Mutating a minibinder against an oxidized purine nucleoside triphosphate hydrolase

The target is oxidized purine nucleoside triphosphate hydrolase from the Parcubacteria group.

Target sequence: MDYPIKNNTTLCYIINSNSEVLLIMKKRGFGAGKWNGPGGKVKNGEDIKESVIREVKEEIGVQIINPQHLGYIEFIWSLSQNNQRCYIYLAREFSGEPKESDECLPQWFKLDQIPYDQMWDDDKYWYPEALAGRPIKKRFFFDKNNKVISHKNI

Starting minibinder: MTEEEKKKYKKEIDKDIDEVVLLMLDYVFEKGRPNMSDEELEENAEMVFEFILEALKEGYSKGLLKKIKEKYPKAYKFMLKNYGEEFKKYLK

Structure prediction before any mutation:
């Protein structure tokens, strides 16, 4: 069945020629203290691909080039509200250097050294596929503490 | 959509909701996470019963409370004690 989605968000995994992925440590707000991909909330009426390009540049000053759409993940807490759809992108071409800001700290991680214990609980279930450039269409059900109850492909 | 298609779609929704609810109940009332506090358990129990109430208000899963009584009697007793008024019209 389709769950109502309140928020559309983006994430973009930037992989360099040294087989490293760029993650950001958020310094404040929801998700502070966790590593995640760069990205953010899609504005009303905004094209999803344009949103991911804009968010990455705003957050870390990097211009991604030809990001590949891998699909999306749905995060479900209820039947009626607060559910999120996150569109997942991969970029192997980019320009500019990642810049630390008051909002986040960017850092490169080797693909075999992803710090899952400092990330959202769901990430370990889908990052391997995403970082390999595979298509993703998944649904996660969360508890009130943002821990995974169950997940499935959709 | 034909009446036959509507009936099939509703049956699929009921099945999906029942599966998710039973997983949530097993998670909260039987297995839990390691180190889940009493406060976290209470918050997560509230989440599950709000989910069930939303489903019943929308006319889904009419047999769900009977299934819960049979498979998760501890959760059913908790529901009656803490949410009996909210569920009153669905308990008949």
């Amino acid at each position: 069945m389709d769950y109502p989605i309140k928020n559309n968000t983006t994430l973009c995994y930037i992989i360099n020629s040294n087989s490293e992925v760029l993650l950001i440590m958020k310094k404040r707000g929801f998700g502070a203290g966790k590593w995640n991909g760069p990205g953010g909330k899609v504005k009303n009426g905004e094209d999803i691909k344009e949103s991911v390009i804009r968010e990455v540049k705003e957050e870390i000053g990097v211009q991604i080039i030809n990001p590949q759409h891998l699909g999306y993940i749905e995060f479900i807490w209820s039947l009626s509200q607060n559910n999120q759809r996150c569109y997942i992108y991969l970029a192997r071409e980019f320009s500019g250097e990642p810049k630390e800001s008051d909002e986040c700290l960017p850092q490169w991680f080797k693909l075999d050294q992803i710090p899952y214990d400092q990330m959202w609980d769901d990430d370990k279930y889908w990052y391997p596929e995403a970082l390999a450039g595979r298509p993703i269409k998944k649904r996660f059900f969360f508890d009130k503490n943002n821990k995974v109850i169950s997940h499935k492909n959709i | 959509m034909t009446e036959e298609e509507k009936k099939k779609y509703k049956k699929e929704i009921d099945k999906d909701i029942d599966e998710v609810v039973l997983l949530m109940l097993d998670y909260v009332f039987e297995k839990g996470r390691p180190n889940m506090s009493d406060e976290e358990l209470e918050e997560n129990a509230e989440m599950v019963f709000e989910f069930i109430l939303e489903a019943l208000k929308e006319g889904y899963s009419k047999g769900l409370l009977k299934k819960i009584k049979e498979k998760y009697p501890k959760a059913y007793k908790f529901m009656l004690k803490n949410y009996g008024e909210e569920f009153k019209k669905y308990l008949k």

All structures and binding changes here are predictions from a computational model of the interface, not measurements.

The first candidate carries Glu58→Met in the binder's second helix, and predicted affinity rises. The glutamate has no steady contact with the target, whereas the methionine just reaches Leu79 in a target loop. A flexible, nonpolar side chain is plausibly a better neighbor for leucine than a charged one. This candidate becomes the running best.

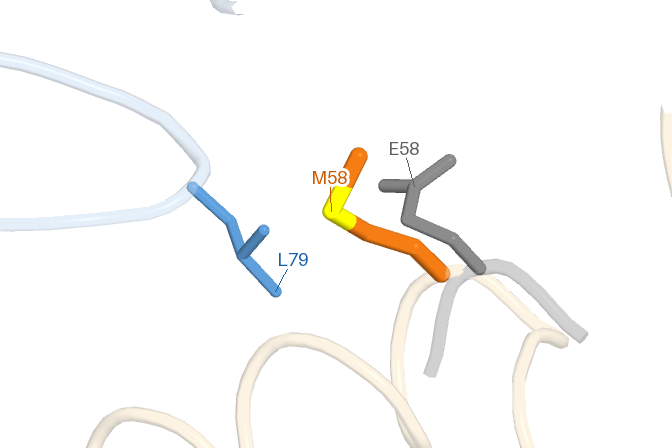
Glu58→Met beside target Leu79, with the old side chain in gray, the new one in orange and the target in blue. The close-ups each come from a single predicted structure, whose polar contacts are dashed; the discussion ignores those that don't recur across predictions.

Combining Arg33→Asn with Glu43→Tyr has a strongly negative predicted effect. In the running best, Arg33 of the first helix forms a salt bridge with target Asp143, hydrogen bonds to Asn145 and rests against Lys147, while Glu43 lies against target Lys144. Both mutations remove a charge that complements this loop, but the model cannot place the candidate reliably, and neither can be singled out. Both are dropped.

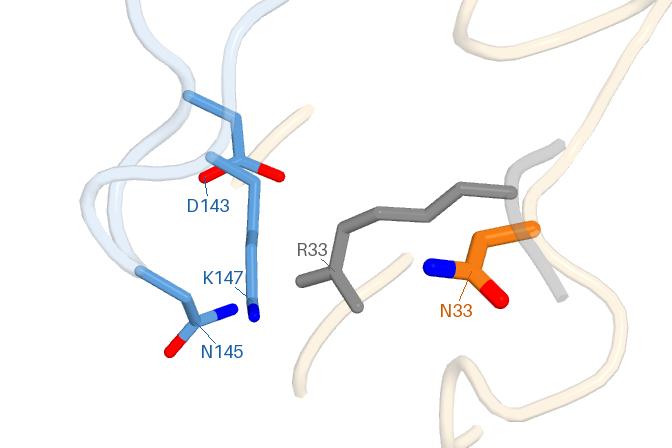
Arg33→Asn with target Asp143, Asn145 and Lys147.

With Asn44→Gln, Phe51→Met and Glu54→Asp together, predicted affinity falls sharply. Asn44 normally hydrogen bonds to target Asn145 and the backbone of Lys144, Phe51 covers target Ser78 and Leu79, and Glu54 bonds to Ser80 and the backbone of Leu79. Although chemically conservative, these mutations reshape both loop contacts at once. No dependable binding arrangement emerges, and the running best stands.

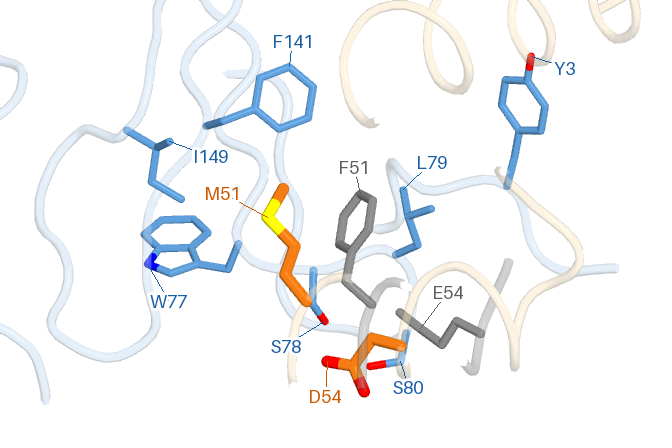
Glu54→Asp and Phe51→Met with target residues including Ser78, Leu79 and Ser80.

Leu23→Glu, in the first helix, leaves predicted affinity essentially unchanged. The leucine only grazes Ile149 and Ser150 on a target strand, and the glutamate forms a hydrogen bond to Ser150. That bond may merely repay the cost of drawing a carboxylate away from water. The mutation is not kept.

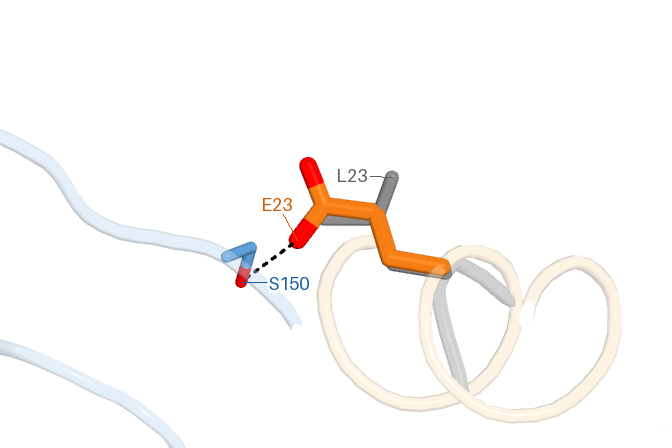
Leu23→Glu beside target Ser150.

The set Met24→Ser, Arg33→Pro and Glu40→Asp is predicted to impair binding severely. Serine is too small to cover target Ile149 as Met24 does, proline cannot supply the arginine's bonds and may distort the helix, and aspartate has less reach than Glu40, which touches target Asn145. Any of these could contribute, and the candidate's position on the target is uncertain. It is discarded.

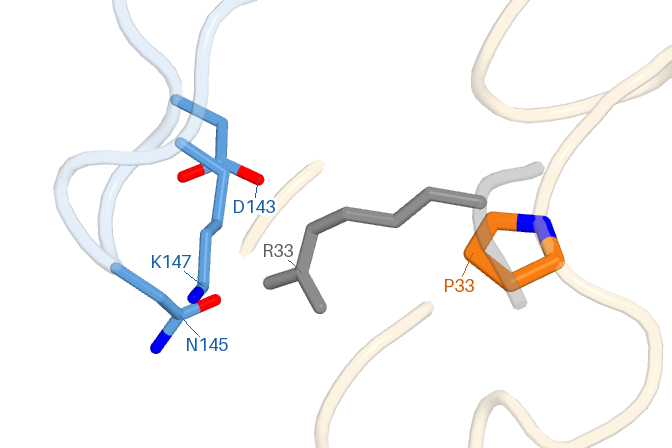
Arg33→Pro, overlaid on the running best's pose, with target Asp143, Asn145 and Lys147.

Glu54→Arg alone sends predicted affinity steeply down. The glutamate accepts hydrogen bonds from target Ser80 and the backbone of Leu79, whereas arginine is a longer, positively charged donor. With no trustworthy model of the new complex, the likely reading is that this loop prefers an acceptor. Glu54 stays.

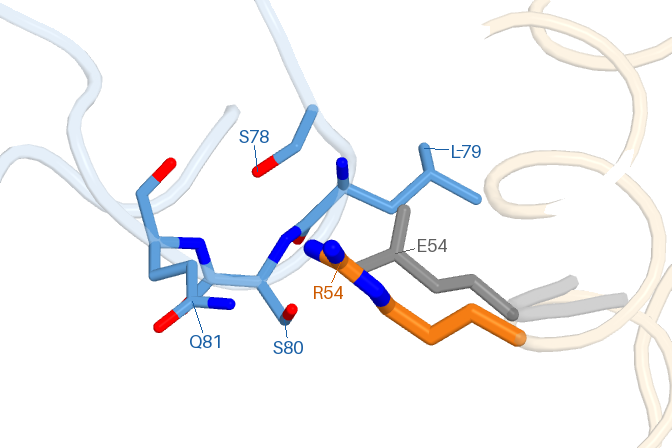
Glu54→Arg, overlaid on the running best's pose, with target Ser78, Leu79, Ser80 and Gln81.

The next candidate joins Leu23→Glu, Glu43→Gln and Glu54→Asp, and the predicted effect is positive. Glu23 bonds to and rests on target Ser150, and Gln43 keeps the contact with Lys144. Asp54 gives up the bond to the Leu79 backbone but still touches that residue and bonds to Ser80. Nearby, binder Met58 settles against Leu79 and Ser80, while Asn44 switches a hydrogen bond from target Asn145 to Asp143. Since Leu23→Glu was neutral alone, the gain probably involves the other mutations. All three enter the running best.

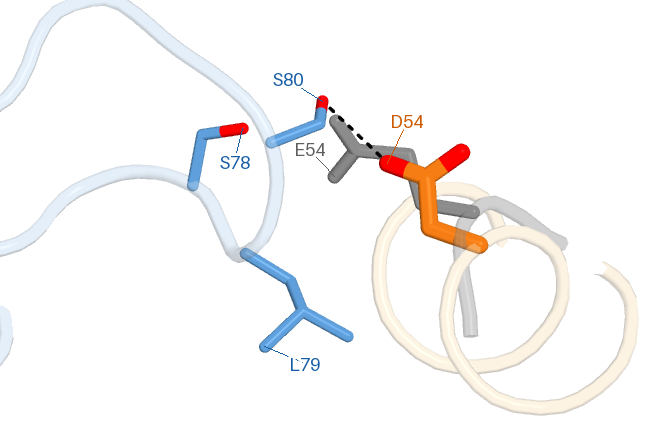
Glu54→Asp with target Ser78, Leu79 and Ser80.

Pairing Asn44→Glu with Met58→Lys lowers predicted affinity greatly. The amide of Asn44 can donate a hydrogen bond to target Asp143, which glutamate would be expected to repel, and lysine brings a charge to where Met58 covers target Leu79. These are chemical inferences, since the model finds no convincing fit. Neither mutation is retained.

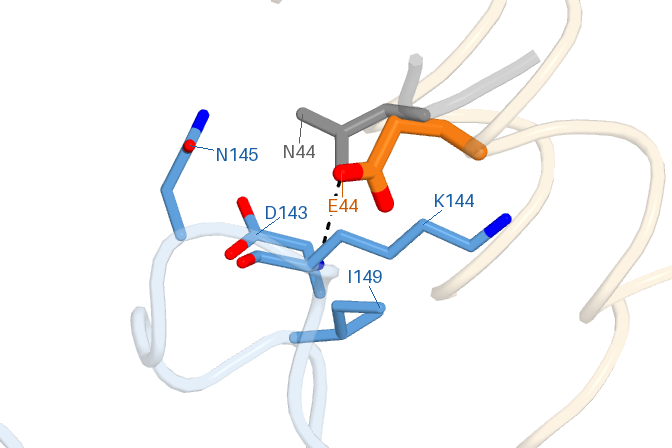
Asn44→Glu with target Asp143, Lys144, Asn145 and Ile149.

For Lys10→Glu, Arg33→Asn and Met47→Trp, the predicted effect is heavily negative. Binder positions 10 and 33 have no steady target contact before or after, as Arg33 has lost its earlier bonds in the running best. Trp47 keeps the methionine's contacts with target Asp143, Lys144 and Ile149, and adds Phe142 and a bond to the Trp77 backbone. However, binder Gln43 and Met58 lose their contacts, suggesting that the bulky ring gains locally at its neighbors' expense. The candidate is set aside.

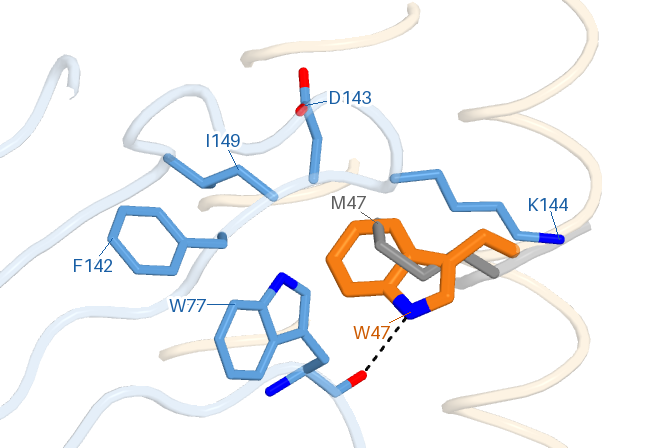
Met47→Trp with target Trp77, Phe142, Asp143, Lys144 and Ile149.

Predicted affinity also drops far with Glu40→Gln, Asp54→Glu and Ala55→Asn. Glu40 only brushes target Asn145, Asp54 bonds to Ser80, and Ala55 lightly meets Leu79. Glutamate served at position 54 in earlier designs, which casts some suspicion on the larger, polar Asn55, but there is no reliable structure to settle the question. The running best is unchanged.

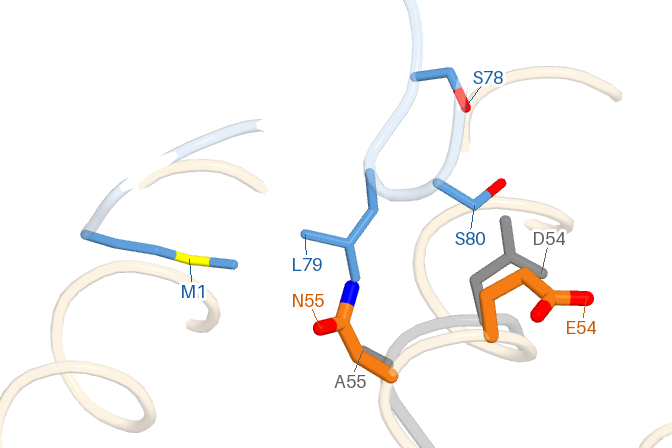
Asp54→Glu and Ala55→Asn, overlaid on the running best's pose, with target Met1, Ser78, Leu79 and Ser80.

Glu40→Ser with Gln43→Phe is predicted to impair binding substantially. Serine loses the faint contact with target Asn145, while phenylalanine lies on Lys144 as the glutamine did. Binder Glu46 gains a salt bridge to that lysine, but Asn44 loses its bond to target Asp143, Met47 leaves Ile149 and Met58 leaves Ser80. The new ion pair apparently cannot offset this loosening, and the mutations are not adopted.

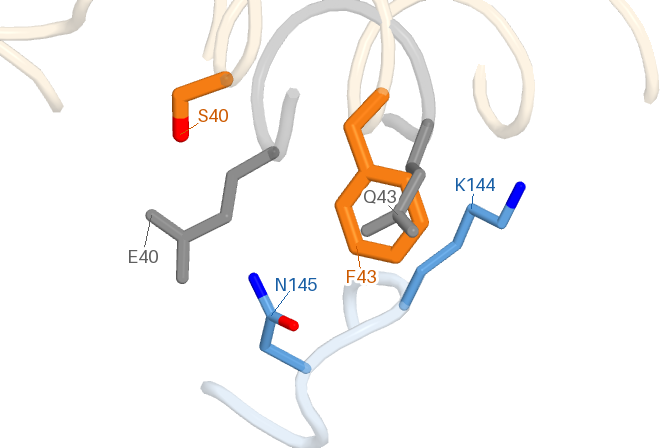
Gln43→Phe and Glu40→Ser with target Lys144 and Asn145.

Arg33→Glu, Asn44→Glu and Met58→Lys together produce a large fall in predicted affinity. The model cannot settle on a bound orientation, as happened with the latter two mutations alone. Reversing the charge at position 33, which has no steady contact, offers no rescue and may add repulsion from target Asp143. None is carried forward.

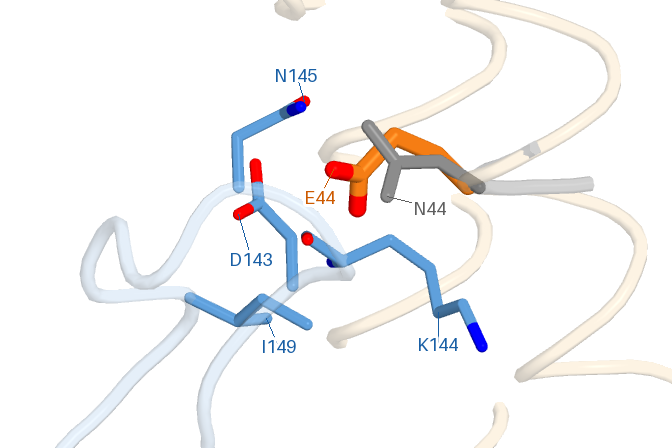
Asn44→Glu, overlaid on the running best's pose, with target Asp143, Lys144, Asn145 and Ile149.

A candidate with Asp16→Ile, Tyr27→Phe and Arg33→Asn has a very negative predicted effect. Isoleucine cannot reproduce the hydrogen bond from Asp16 to the backbone of target Met1, and phenylalanine lacks the hydroxyl through which Tyr27 bonds to target Asp143. Losing these polar anchors may matter more than replacing the unengaged Arg33, though the new interface is too uncertain to tell. The running best remains.

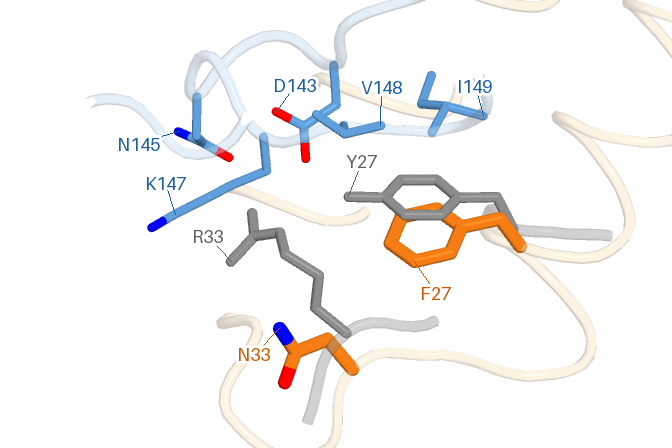
Tyr27→Phe and Arg33→Asn, overlaid on the running best's pose, with target residues including Asp143, Asn145 and Ile149.

Val20→Gln, in the first helix, is predicted to impair binding. Like valine, the glutamine lies against target Phe141. It also bonds to Ser150, but binder Glu23 loses its own bond to that serine. The mutation seems to trade one hydrogen bond for another while placing a polar group beside an aromatic ring, and it is dropped.

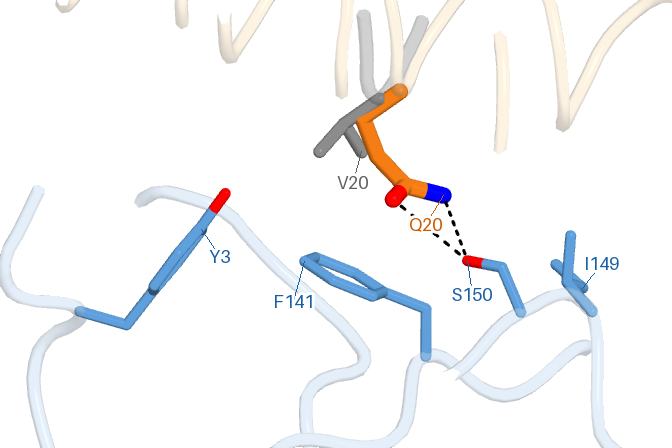
Val20→Gln with target Tyr3, Phe141, Ile149 and Ser150.

With Ala55→Met alone, predicted affinity plunges. Alanine sits just within reach of target Leu79, and the methionine version yields no credible complex. Together with the earlier candidate containing Asn55, this suggests little room for a larger side chain, polar or not. Ala55 is kept.

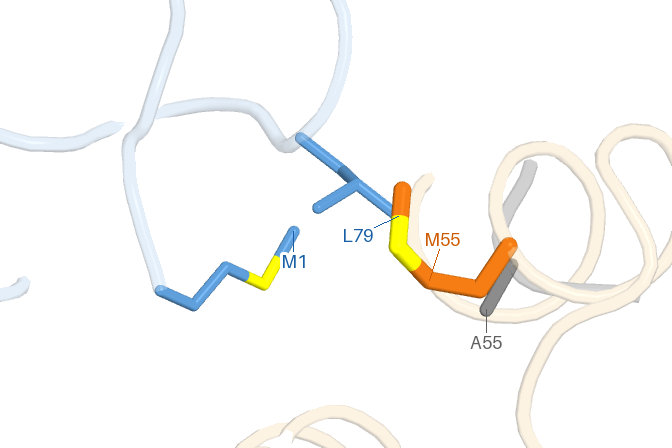
Ala55→Met, overlaid on the running best's pose, with target Met1 and Leu79.

Val20→Ile combined with Leu41→Tyr is predicted to improve binding. Isoleucine keeps the contact with target Phe141 and offers it a little more nonpolar surface. Position 41, in the second helix, has no steady target contact with either residue, and binder Met47 loses touch with target Ile149. The contacts do not clearly explain the gain or assign it to one mutation. Both join the running best.

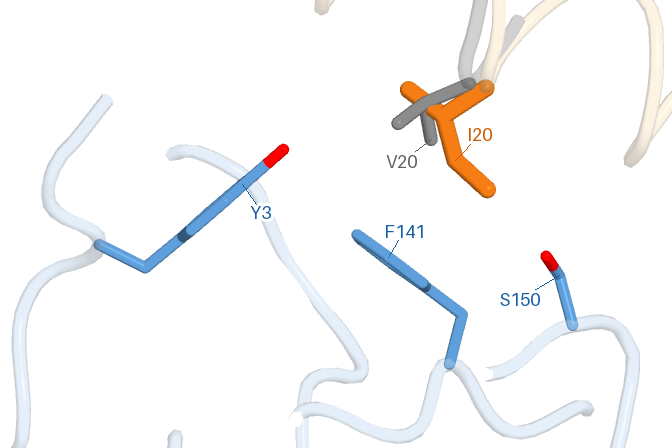
Val20→Ile with target Tyr3, Phe141 and Ser150.

Ile17→Val, Met47→Tyr and Met58→Lys have a strongly negative predicted effect. Val17 still touches target Met1, and Tyr47 keeps the contacts with Asp143 and Lys144 while bonding to the backbones of Trp77 and Phe142. Yet the binder shifts: Lys58 leaves Leu79 and only skims Ser80, and binder Glu40, Gln43 and Phe51 lose target Asn145, Lys144 and Tyr3, respectively. As with tryptophan, a large ring at position 47 may disturb the wider fit, though Lys58 is also suspect. The candidate is discarded.

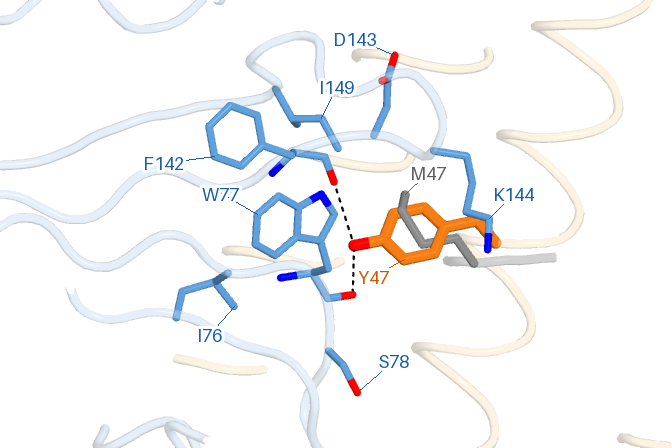
Met47→Tyr with target residues including Trp77, Phe142, Asp143 and Lys144.

Predicted affinity falls with Ile20→Leu, Gln43→Glu and Leu80→Glu. Leu20 still meets target Phe141, Glu43 still meets Lys144, and binder position 80, in the fourth helix, has no steady target contact either way. Binder Met47 regains target Ile149, but Glu40 loses Asn145, Phe51 loses Tyr3 and Asp54 no longer rests on Leu79. Small changes in seating may be responsible, with no single cause evident. These mutations are not kept.

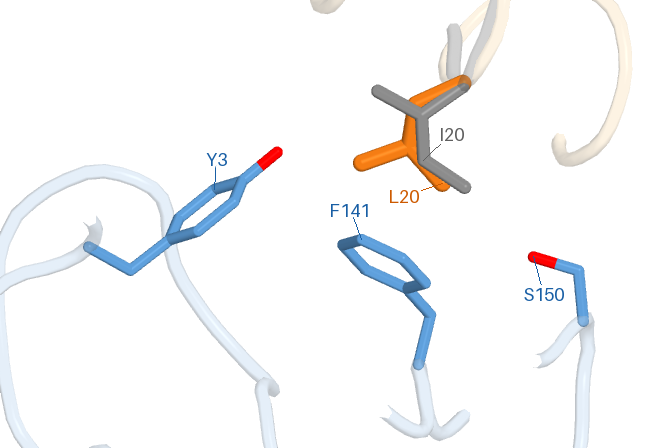
Ile20→Leu with target Tyr3, Phe141 and Ser150.

The best design overall is the candidate that introduced Val20→Ile and Leu41→Tyr, and it also carries Leu23→Glu, Glu43→Gln, Glu54→Asp and Glu58→Met. Its interface is modelled with confidence, and its predicted affinity is far above that of the starting design.

Final sequence: MTEEEKKKYKKEIDKDIDEIVLEMLDYVFEKGRPNMSDEEYEQNAEMVFEFILDALKMGYSKGLLKKIKEKYPKAYKFMLKNYGEEFKKYLK

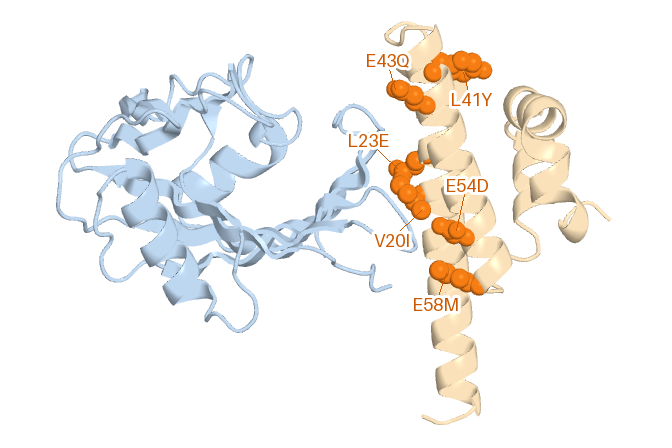
The whole final complex, with the target in pale blue, the binder in pale orange and side chains that differ from the start as orange spheres.

On the binder's first helix, the predictions favor a nonpolar face: Ile13 and Ile17 against target Met1, and Ile20 and Met24 over target Phe141, with Met24 also on Ile149. Glu23 bonds to target Ser150, though it brings no predicted gain alone. At target Asp143 and Lys144, they favor neutral hydrogen bond donors at binder Tyr27 and Asn44, flanked by Gln43 and a flexible Met47. Around target Leu79 and Ser80, they favor Phe51, a hydrogen bond acceptor such as Asp54, a small Ala55 and a nonpolar Met58.

Single mutations argue against glutamine at binder position 20, arginine at 54 and methionine at 55. Less directly, since they appear only in combinations, glutamate at 44, large aromatics at 43 or 47 and lysine at 58 also look best avoided. Overall, the predictions favor modest changes that keep both helices seated over new bonds that cost contacts elsewhere.